User: Which surface does the minibinder cover on this target, a bacterial FMN-binding domain protein?

Target: MRYAGLLLLVCGWMLAPAGRAQDQVFLTPEEALAEVFPEGRYFQHDTLRFSPEELEAAKQALRRTEPLDSMLVVTRVYNAEGQFLGYAVITEELGKHRPITFIVGVRPDFSVEKVAVMVYRESHGGQVRLPRFLYQYRGKTLRDPIQTHRDIVNVSGATISVNSLNRGIKKVLYFVTTHYQKHPPQLTYHPN

Starting binder: MLSDEELFRWWLEQAQRLERYVESKGIDKPVKVRVKSPDGREVELYYFKGGRVSITLTDSELRR

Predicted starting complex, target first:
Amino acid sequence: MRYAGLLLLVCGWMLAPAGRAQDQVFLTPEEALAEVFPEGRYFQHDTLRFSPEELEAAKQALRRTEPLDSMLVVTRVYNAEGQFLGYAVITEELGKHRPITFIVGVRPDFSVEKVAVMVYRESHGGQVRLPRFLYQYRGKTLRDPIQTHRDIVNVSGATISVNSLNRGIKKVLYFVTTHYQKHPPQLTYHPN
Amino acid sequence: MLSDEELFRWWLEQAQRLERYVESKGIDKPVKVRVKSPDGREVELYYFKGGRVSITLTDSELRR
Repeated sequence: MRYAGLLLLVCGWMLAPAGRAQDQVFLTPEEALAEVFPEGRYFQHDTLRFSPEELEAAKQALRRTEPLDSMLVVTRVYNAEGQFLGYAVITEELGKHRPITFIVGVRPDFSVEKVAVMVYRESHGGQVRLPRFLYQYRGKTLRDPIQTHRDIVNVSGATISVNSLNRGIKKVLYFVTTHYQKHPPQLTYHPN
Repeated sequence: MLSDEELFRWWLEQAQRLERYVESKGIDKPVKVRVKSPDGREVELYYFKGGRVSITLTDSELRR
């Protein structure tokens, strides 16, 4: 296992964890990539590593008090023609008691393309995986509140899980936006 | 010495070569291959379902 944590393919995320029937696995990592970028063909996985200074800035910008991971895997996605489709991030946020694992697809302009829940580990609140609810995130950017009862309509009985997704989506937008504005990827490639 | 564009072109070429190899041999399971980039980095290519290829660089800090 060489890239522990990368795509969470092999370890804790496995995101189909070795856990028991109580975890509902809806999407493997490969299925999640296809869900948010159906035309994706080529995937370059970048491991972003953050300094303590960068982590502190992120905590302040995101209004979070808990430690943030010093590492984030971001996948750059390209279609069969080599055109850049955007970024994909698989991440977790604590729900009521256990993590929710989900993928965030981000457009080249740093707006949300699509969000999908991959693993849900609670008995209640699973309605957050409904496409009708998740569609609300499409087009959101770091400039949007992404807050329940502001720009995100809640799901009855799932408020904690909705808030968890909001935090995770804002986190992804923050790190992807701040990093790739400084380090733009190759956007268009025309092979001969 | 290679620019970011040159590394990307090399990467895409390797992914396409692996894709063609897998398809030409009729391989129906995931395939992992390790190659060395022109600038000496270890790179892992991973062919998986749907004819998709991922690549992992040992250093994902893309330069400015």

Reply: The modelled site spans several target strands, a neighbouring helix and loop, and the C-terminal tail. All structures and effects on binding here are computational judgements of the interface, not measurements.

User: What does R34N do in the binder's first strand?

Reply: Predicted binding is about the same, so the start remains the running best. Neither version docks reliably enough to interpret its contacts.

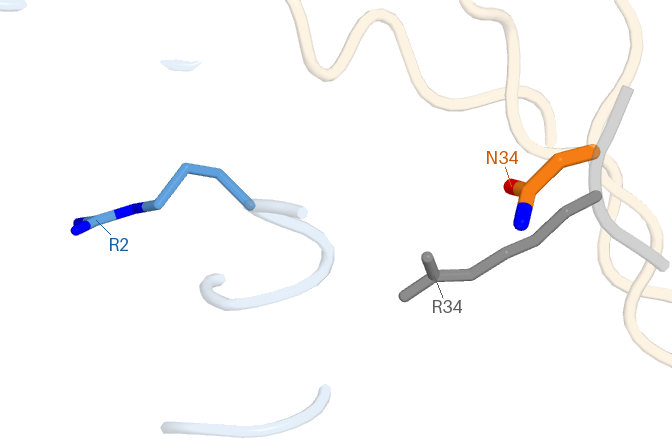
R34N beside target R2, with the old side chain gray, the new one orange and target residues blue. Here and below, any dashes link polar atoms that lie close in one sampled model; the discussion ignores those that don't recur across predictions.

User: And R52I with S54V, in the third strand?

Reply: The pair makes a poorer predicted binder and is dropped. With placement still uncertain, contacts offer no explanation.

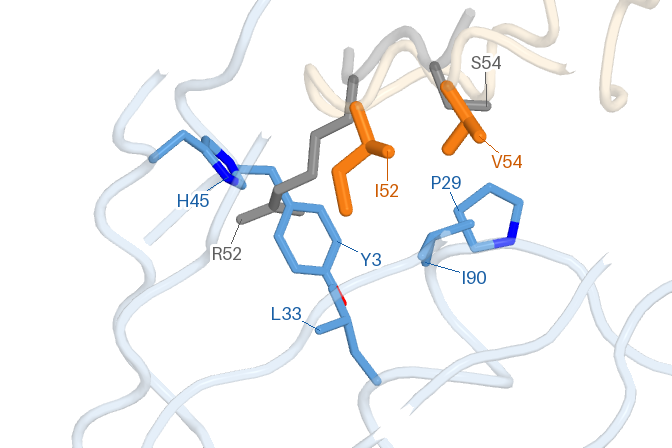
R52I and S54V near target Y3, P29, L33, H45 and I90, with the old binder overlaid on the new pose.

User: What about E19W in the helix, F48N in the second strand and T56F in the third?

Reply: This is also a poorer predicted binder. It finds no dependable position, and no single substitution can be blamed.

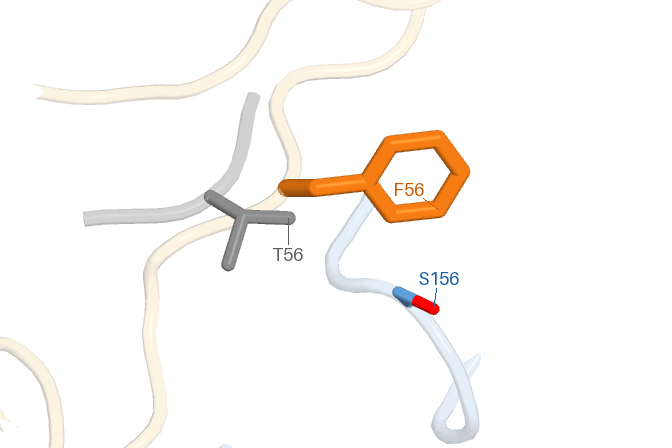
T56F near target S156, with the old binder overlaid on the new pose.

User: What about R64K at the binder's tail?

Reply: Predicted binding is essentially unchanged. The positive charge is preserved, docking stays unresolved, and the start is retained.

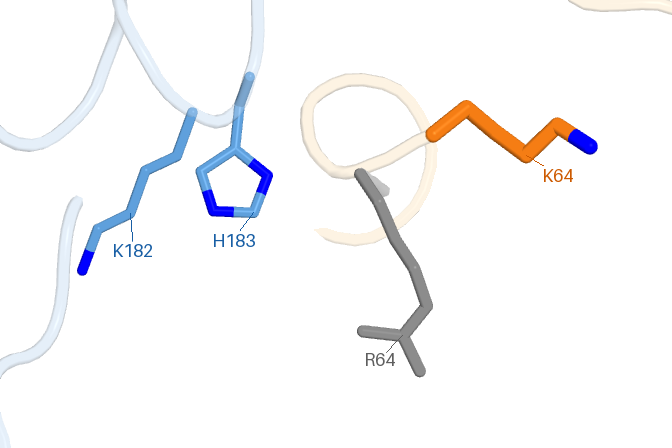
R64K near target K182 and H183.

User: And R34Y in the first strand, with G51T and T56D in the third?

Reply: Together they give a poorer predicted binder than the start. There is no trustworthy interface from which to read a cause.

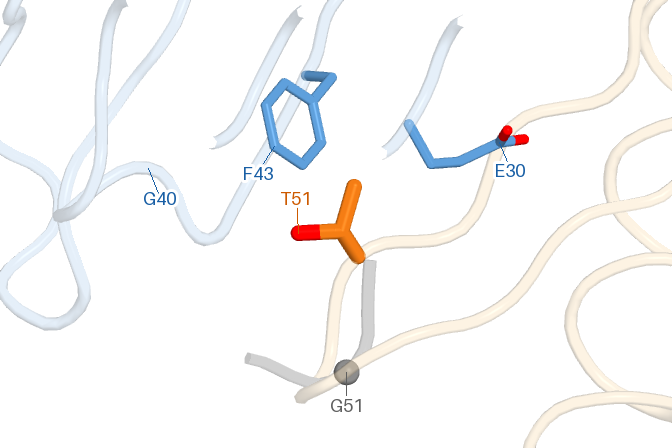
G51T near target E30, G40 and F43, with the old binder overlaid on the new pose.

User: How does L12M in the helix fare?

Reply: It yields a better predicted binder, which becomes the running best. The binder now adopts a defined position, with M12 against target Y42 and Y189. Methionine's flexible, unbranched chain may fit these rings more easily than leucine's.

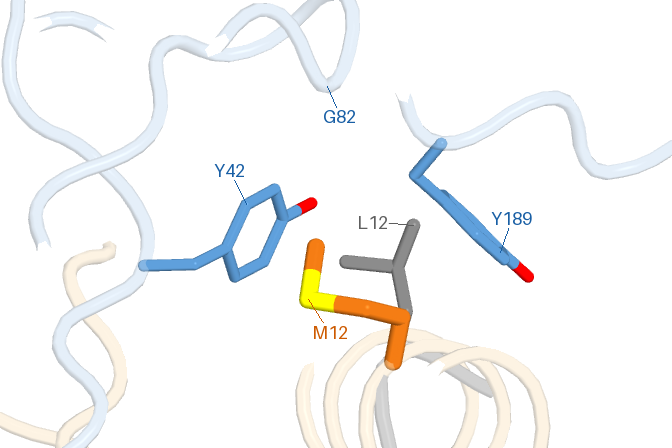
L12M with target Y42, G82 and Y189.

User: What about E19L, further along the helix?

Reply: This is a better predicted binder and is carried forward. E19 forms a salt bridge with target R41 and a hydrogen bond with target Y42, whereas leucine simply rests against both. Binder Y46 also gains packing and a hydrogen bond with target E30. Those gains and the nonpolar fit apparently outweigh the lost polar bonds.

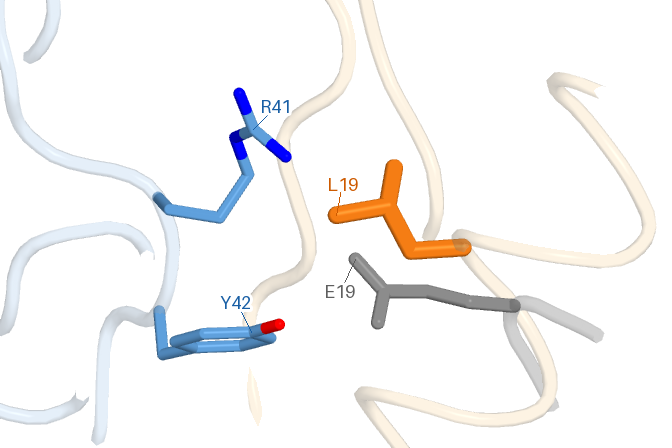
E19L with target R41 and Y42.

User: And R9Q, also in the helix?

Reply: The step gives a better predicted binder, the new running best. Glutamine keeps arginine's contact with target Y189 and adds a hydrogen bond to the backbone of target H190. Its shorter reach may suit the target's tail.

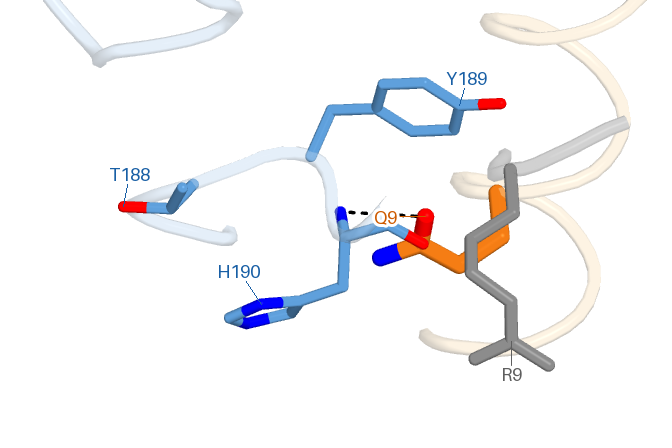
R9Q with target T188, Y189 and H190.

User: What does G50L do in the loop between strands?

Reply: It makes a poorer predicted binder and is discarded. Either residue only grazes target R41, so contacts don't explain it. The turn may need glycine's backbone freedom.

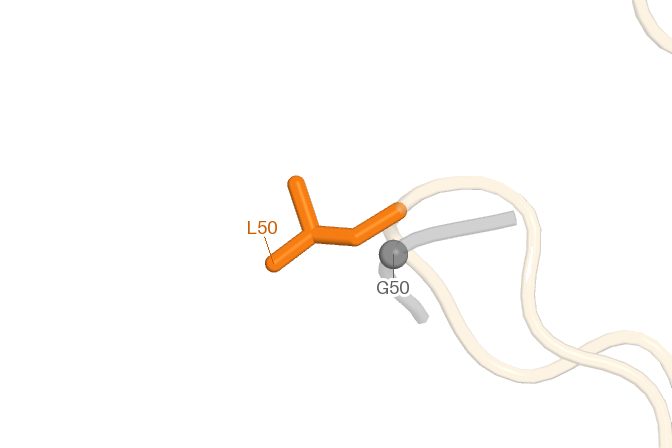
G50L, with no target residue close enough to draw.

User: And E5D, early in the helix?

Reply: Predicted binding stays about level, so E5 remains. Glutamate lies against target Q186, which the shorter aspartate hardly reaches. The binder shifts, separating its S54 from target F43 and breaking its D59 salt bridge with target R49, at little apparent cost.

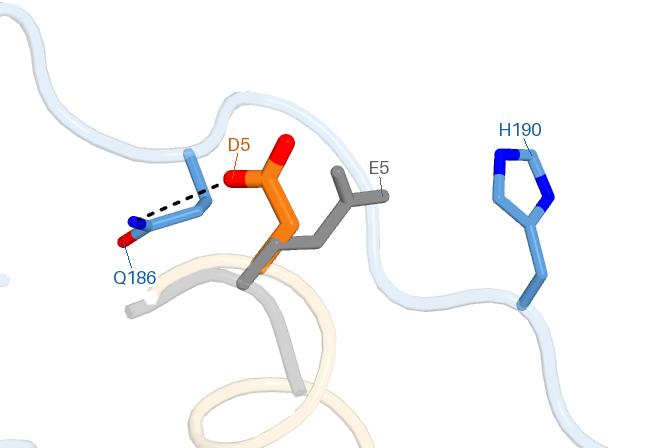
E5D with target Q186 and H190.

User: What about F8N in the helix with Y46E in the second strand?

Reply: The result is a far poorer predicted binder and is dropped. In the running best, F8 nestles against target Y78, Q186 and Y189, while Y46 touches and hydrogen-bonds to target E30. The variant has no reliable placement. Losing aromatic packing or bringing a negative charge near target E30 could each be responsible.

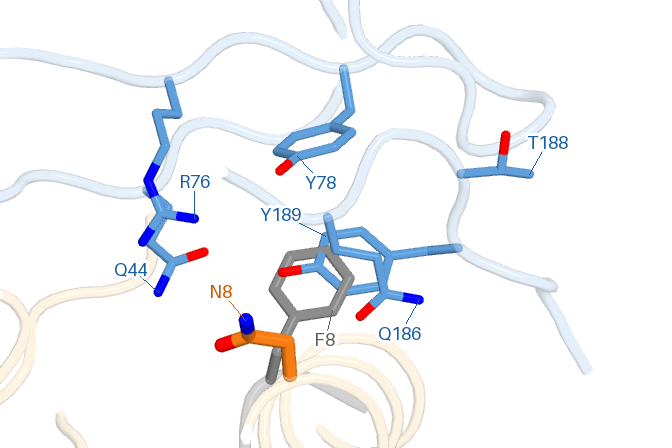
F8N with target Q44, R76, Y78, Q186, T188 and Y189.

User: And L62F in the binder's tail?

Reply: It is a comparable predicted binder, and L62 stays. The pose moves, but neither side chain makes lasting contact with the target.

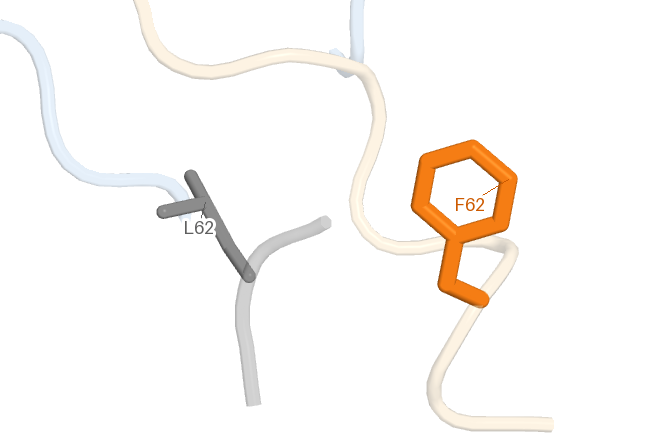
L62F, with the old binder overlaid on the new pose and no target residue close enough to draw.

User: What does I55R do in the third strand?

Reply: It produces a far poorer predicted binder and is rejected. I55 pairs backbone to backbone with target F43 and H45. Arginine keeps only the F43 pairing, though it leans on target Q44 and binder L57 now meets target H45. Side-chain contacts seemingly cannot make up for disrupted strand pairing.

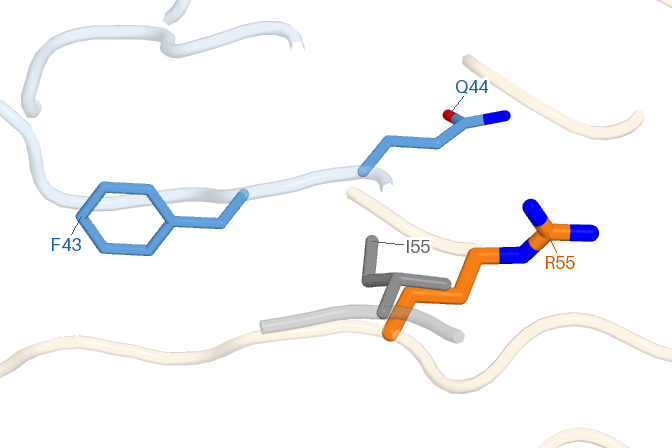
I55R with target F43 and Q44.

User: How about W11Q in the helix with S54I in the third strand?

Reply: They make a better predicted binder, and both are kept. Like serine, I54 contacts target F43 and H45, but it also reaches target L33. Q11 only brushes target Q44, where tryptophan packs, and binder Q9 loses its bond to target H190. Filling a hydrophobic patch plausibly helps, but neither substitution is tested alone.

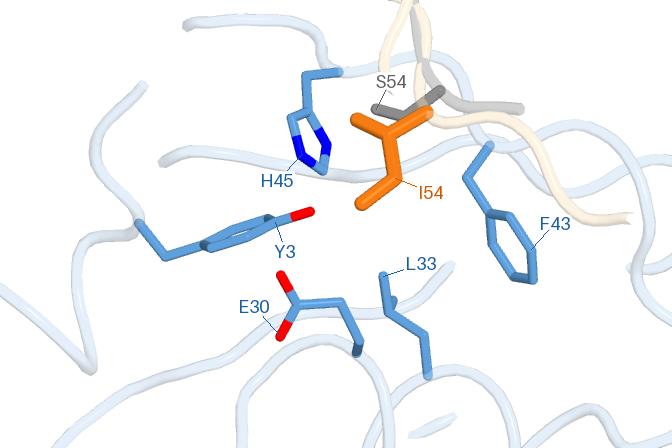
S54I with target Y3, E30, L33, F43 and H45.

User: And Q9V with R20L, both in the helix?

Reply: That is a poorer predicted binder, so neither stays. Valine largely loses glutamine's contact with target Y189, and L20 loses arginine's faint touch on target N192. Binder Q16 gains a hydrogen bond to the backbone of target N192, while binder I54 leaves target F43. Valine may be too short, though the pair obscures the cause.

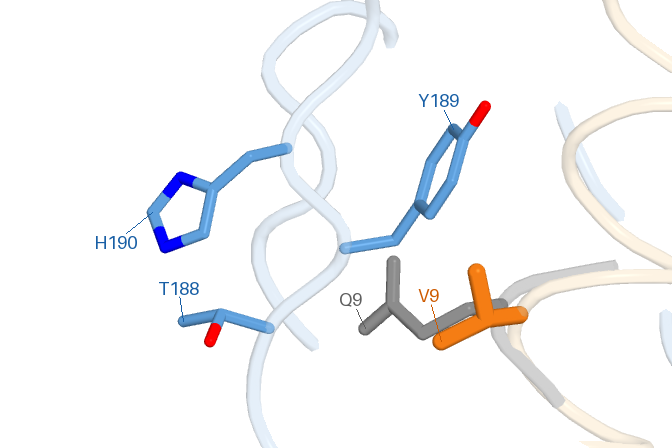
Q9V with target T188, Y189 and H190.

User: What about Q16K and R20D in the helix, plus S37A in the first strand?

Reply: This better predicted binder becomes the running best. Q16 hydrogen-bonds to target Y189 and touches target P191; lysine instead lies against target Y42, Y189 and P191, probably using its long hydrocarbon stem. Binder Q9 regains its bond to target H190, while binder I54 loses target F43. Neither D20 nor A37 steadily contacts the target, but either could contribute indirectly.

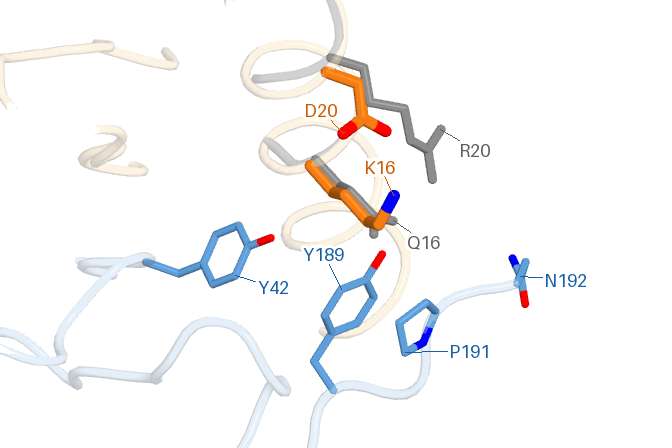
Q16K and R20D with target Y42, Y189, P191 and N192.

User: What does R52E do in the third strand?

Reply: It gives a far poorer predicted binder, so R52 stays. Arginine lies along target A34 and F43 and hydrogen-bonds to the backbone of target P38 and G40. Glutamate retains only the F43 contact, presumably because it is shorter and cannot donate hydrogen bonds to carbonyls. Binder K16, Y46 and I54 also lose target P191, E30 and L33, respectively.

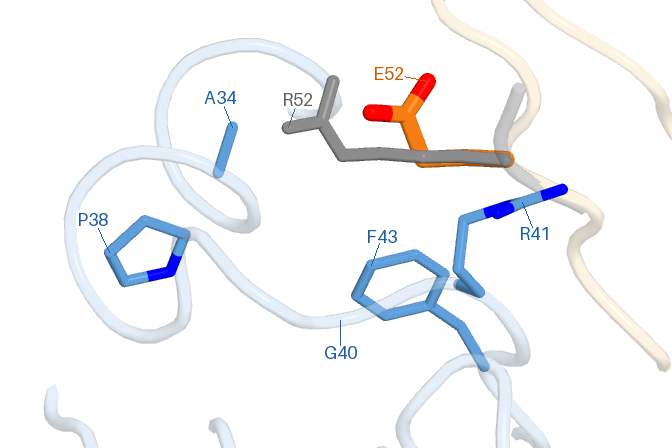
R52E with target A34, P38, G40, R41 and F43.

User: And F48V in the second strand?

Reply: It is a poorer predicted binder and is set aside. Phenylalanine spans target E30 and F43, while valine reaches only E30. Binder R52 loses its bond to target G40, and binder I54 loses target L33, suggesting that the ring also supports its neighbours.

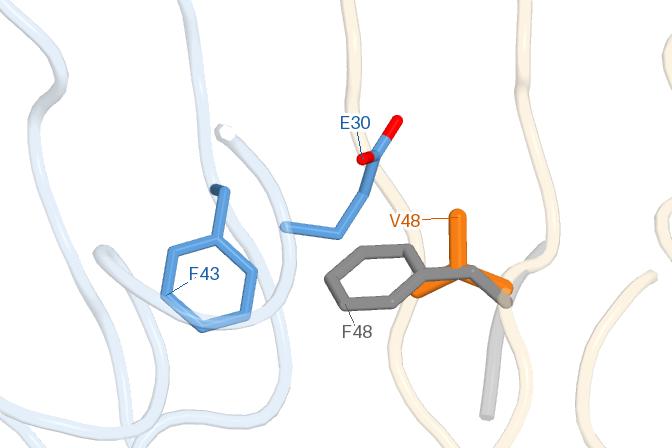
F48V with target E30 and F43.

User: Which design is best overall?

Reply: The one carrying R9Q, W11Q, L12M, Q16K, E19L, R20D, S37A and S54I. It is a far better predicted binder than the start, with a confidently modelled interface.

Final binder: MLSDEELFQWQMEQAKRLLDYVESKGIDKPVKVRVKAPDGREVELYYFKGGRVIITLTDSELRR

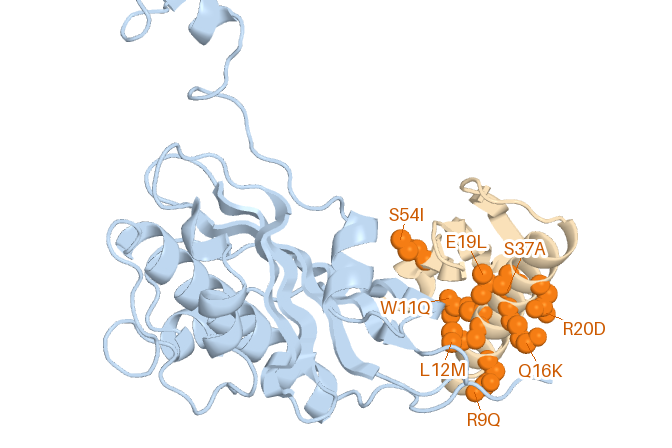
The final complex, with the target pale blue, the binder pale orange and side chains that differ from the start as orange spheres.

User: What does this target want from a binder?

Reply: The predictions favor a helix that covers target Y42, Y78 and Y189 with nonpolar surface: aromatic F8, flexible M12, small A15, the stem of K16, and L19. Alongside, glutamines supply hydrogen bonds, from binder Q9 to the backbone of target T188 and H190, and from binder Q11 to target Q44.

They also favor strand pairing, joining binder V53 and I55 to the backbone of target R41, F43 and H45. Around it, aromatic binder Y46 and F48 cover target E30, hydrophobic I54 reaches target L33, and the long R52 donates hydrogen bonds to the target's loop.

They disfavor glutamate at binder position 52, arginine at 55, valine at 48, leucine in place of G50, and polar replacements for F8 and Y46 together.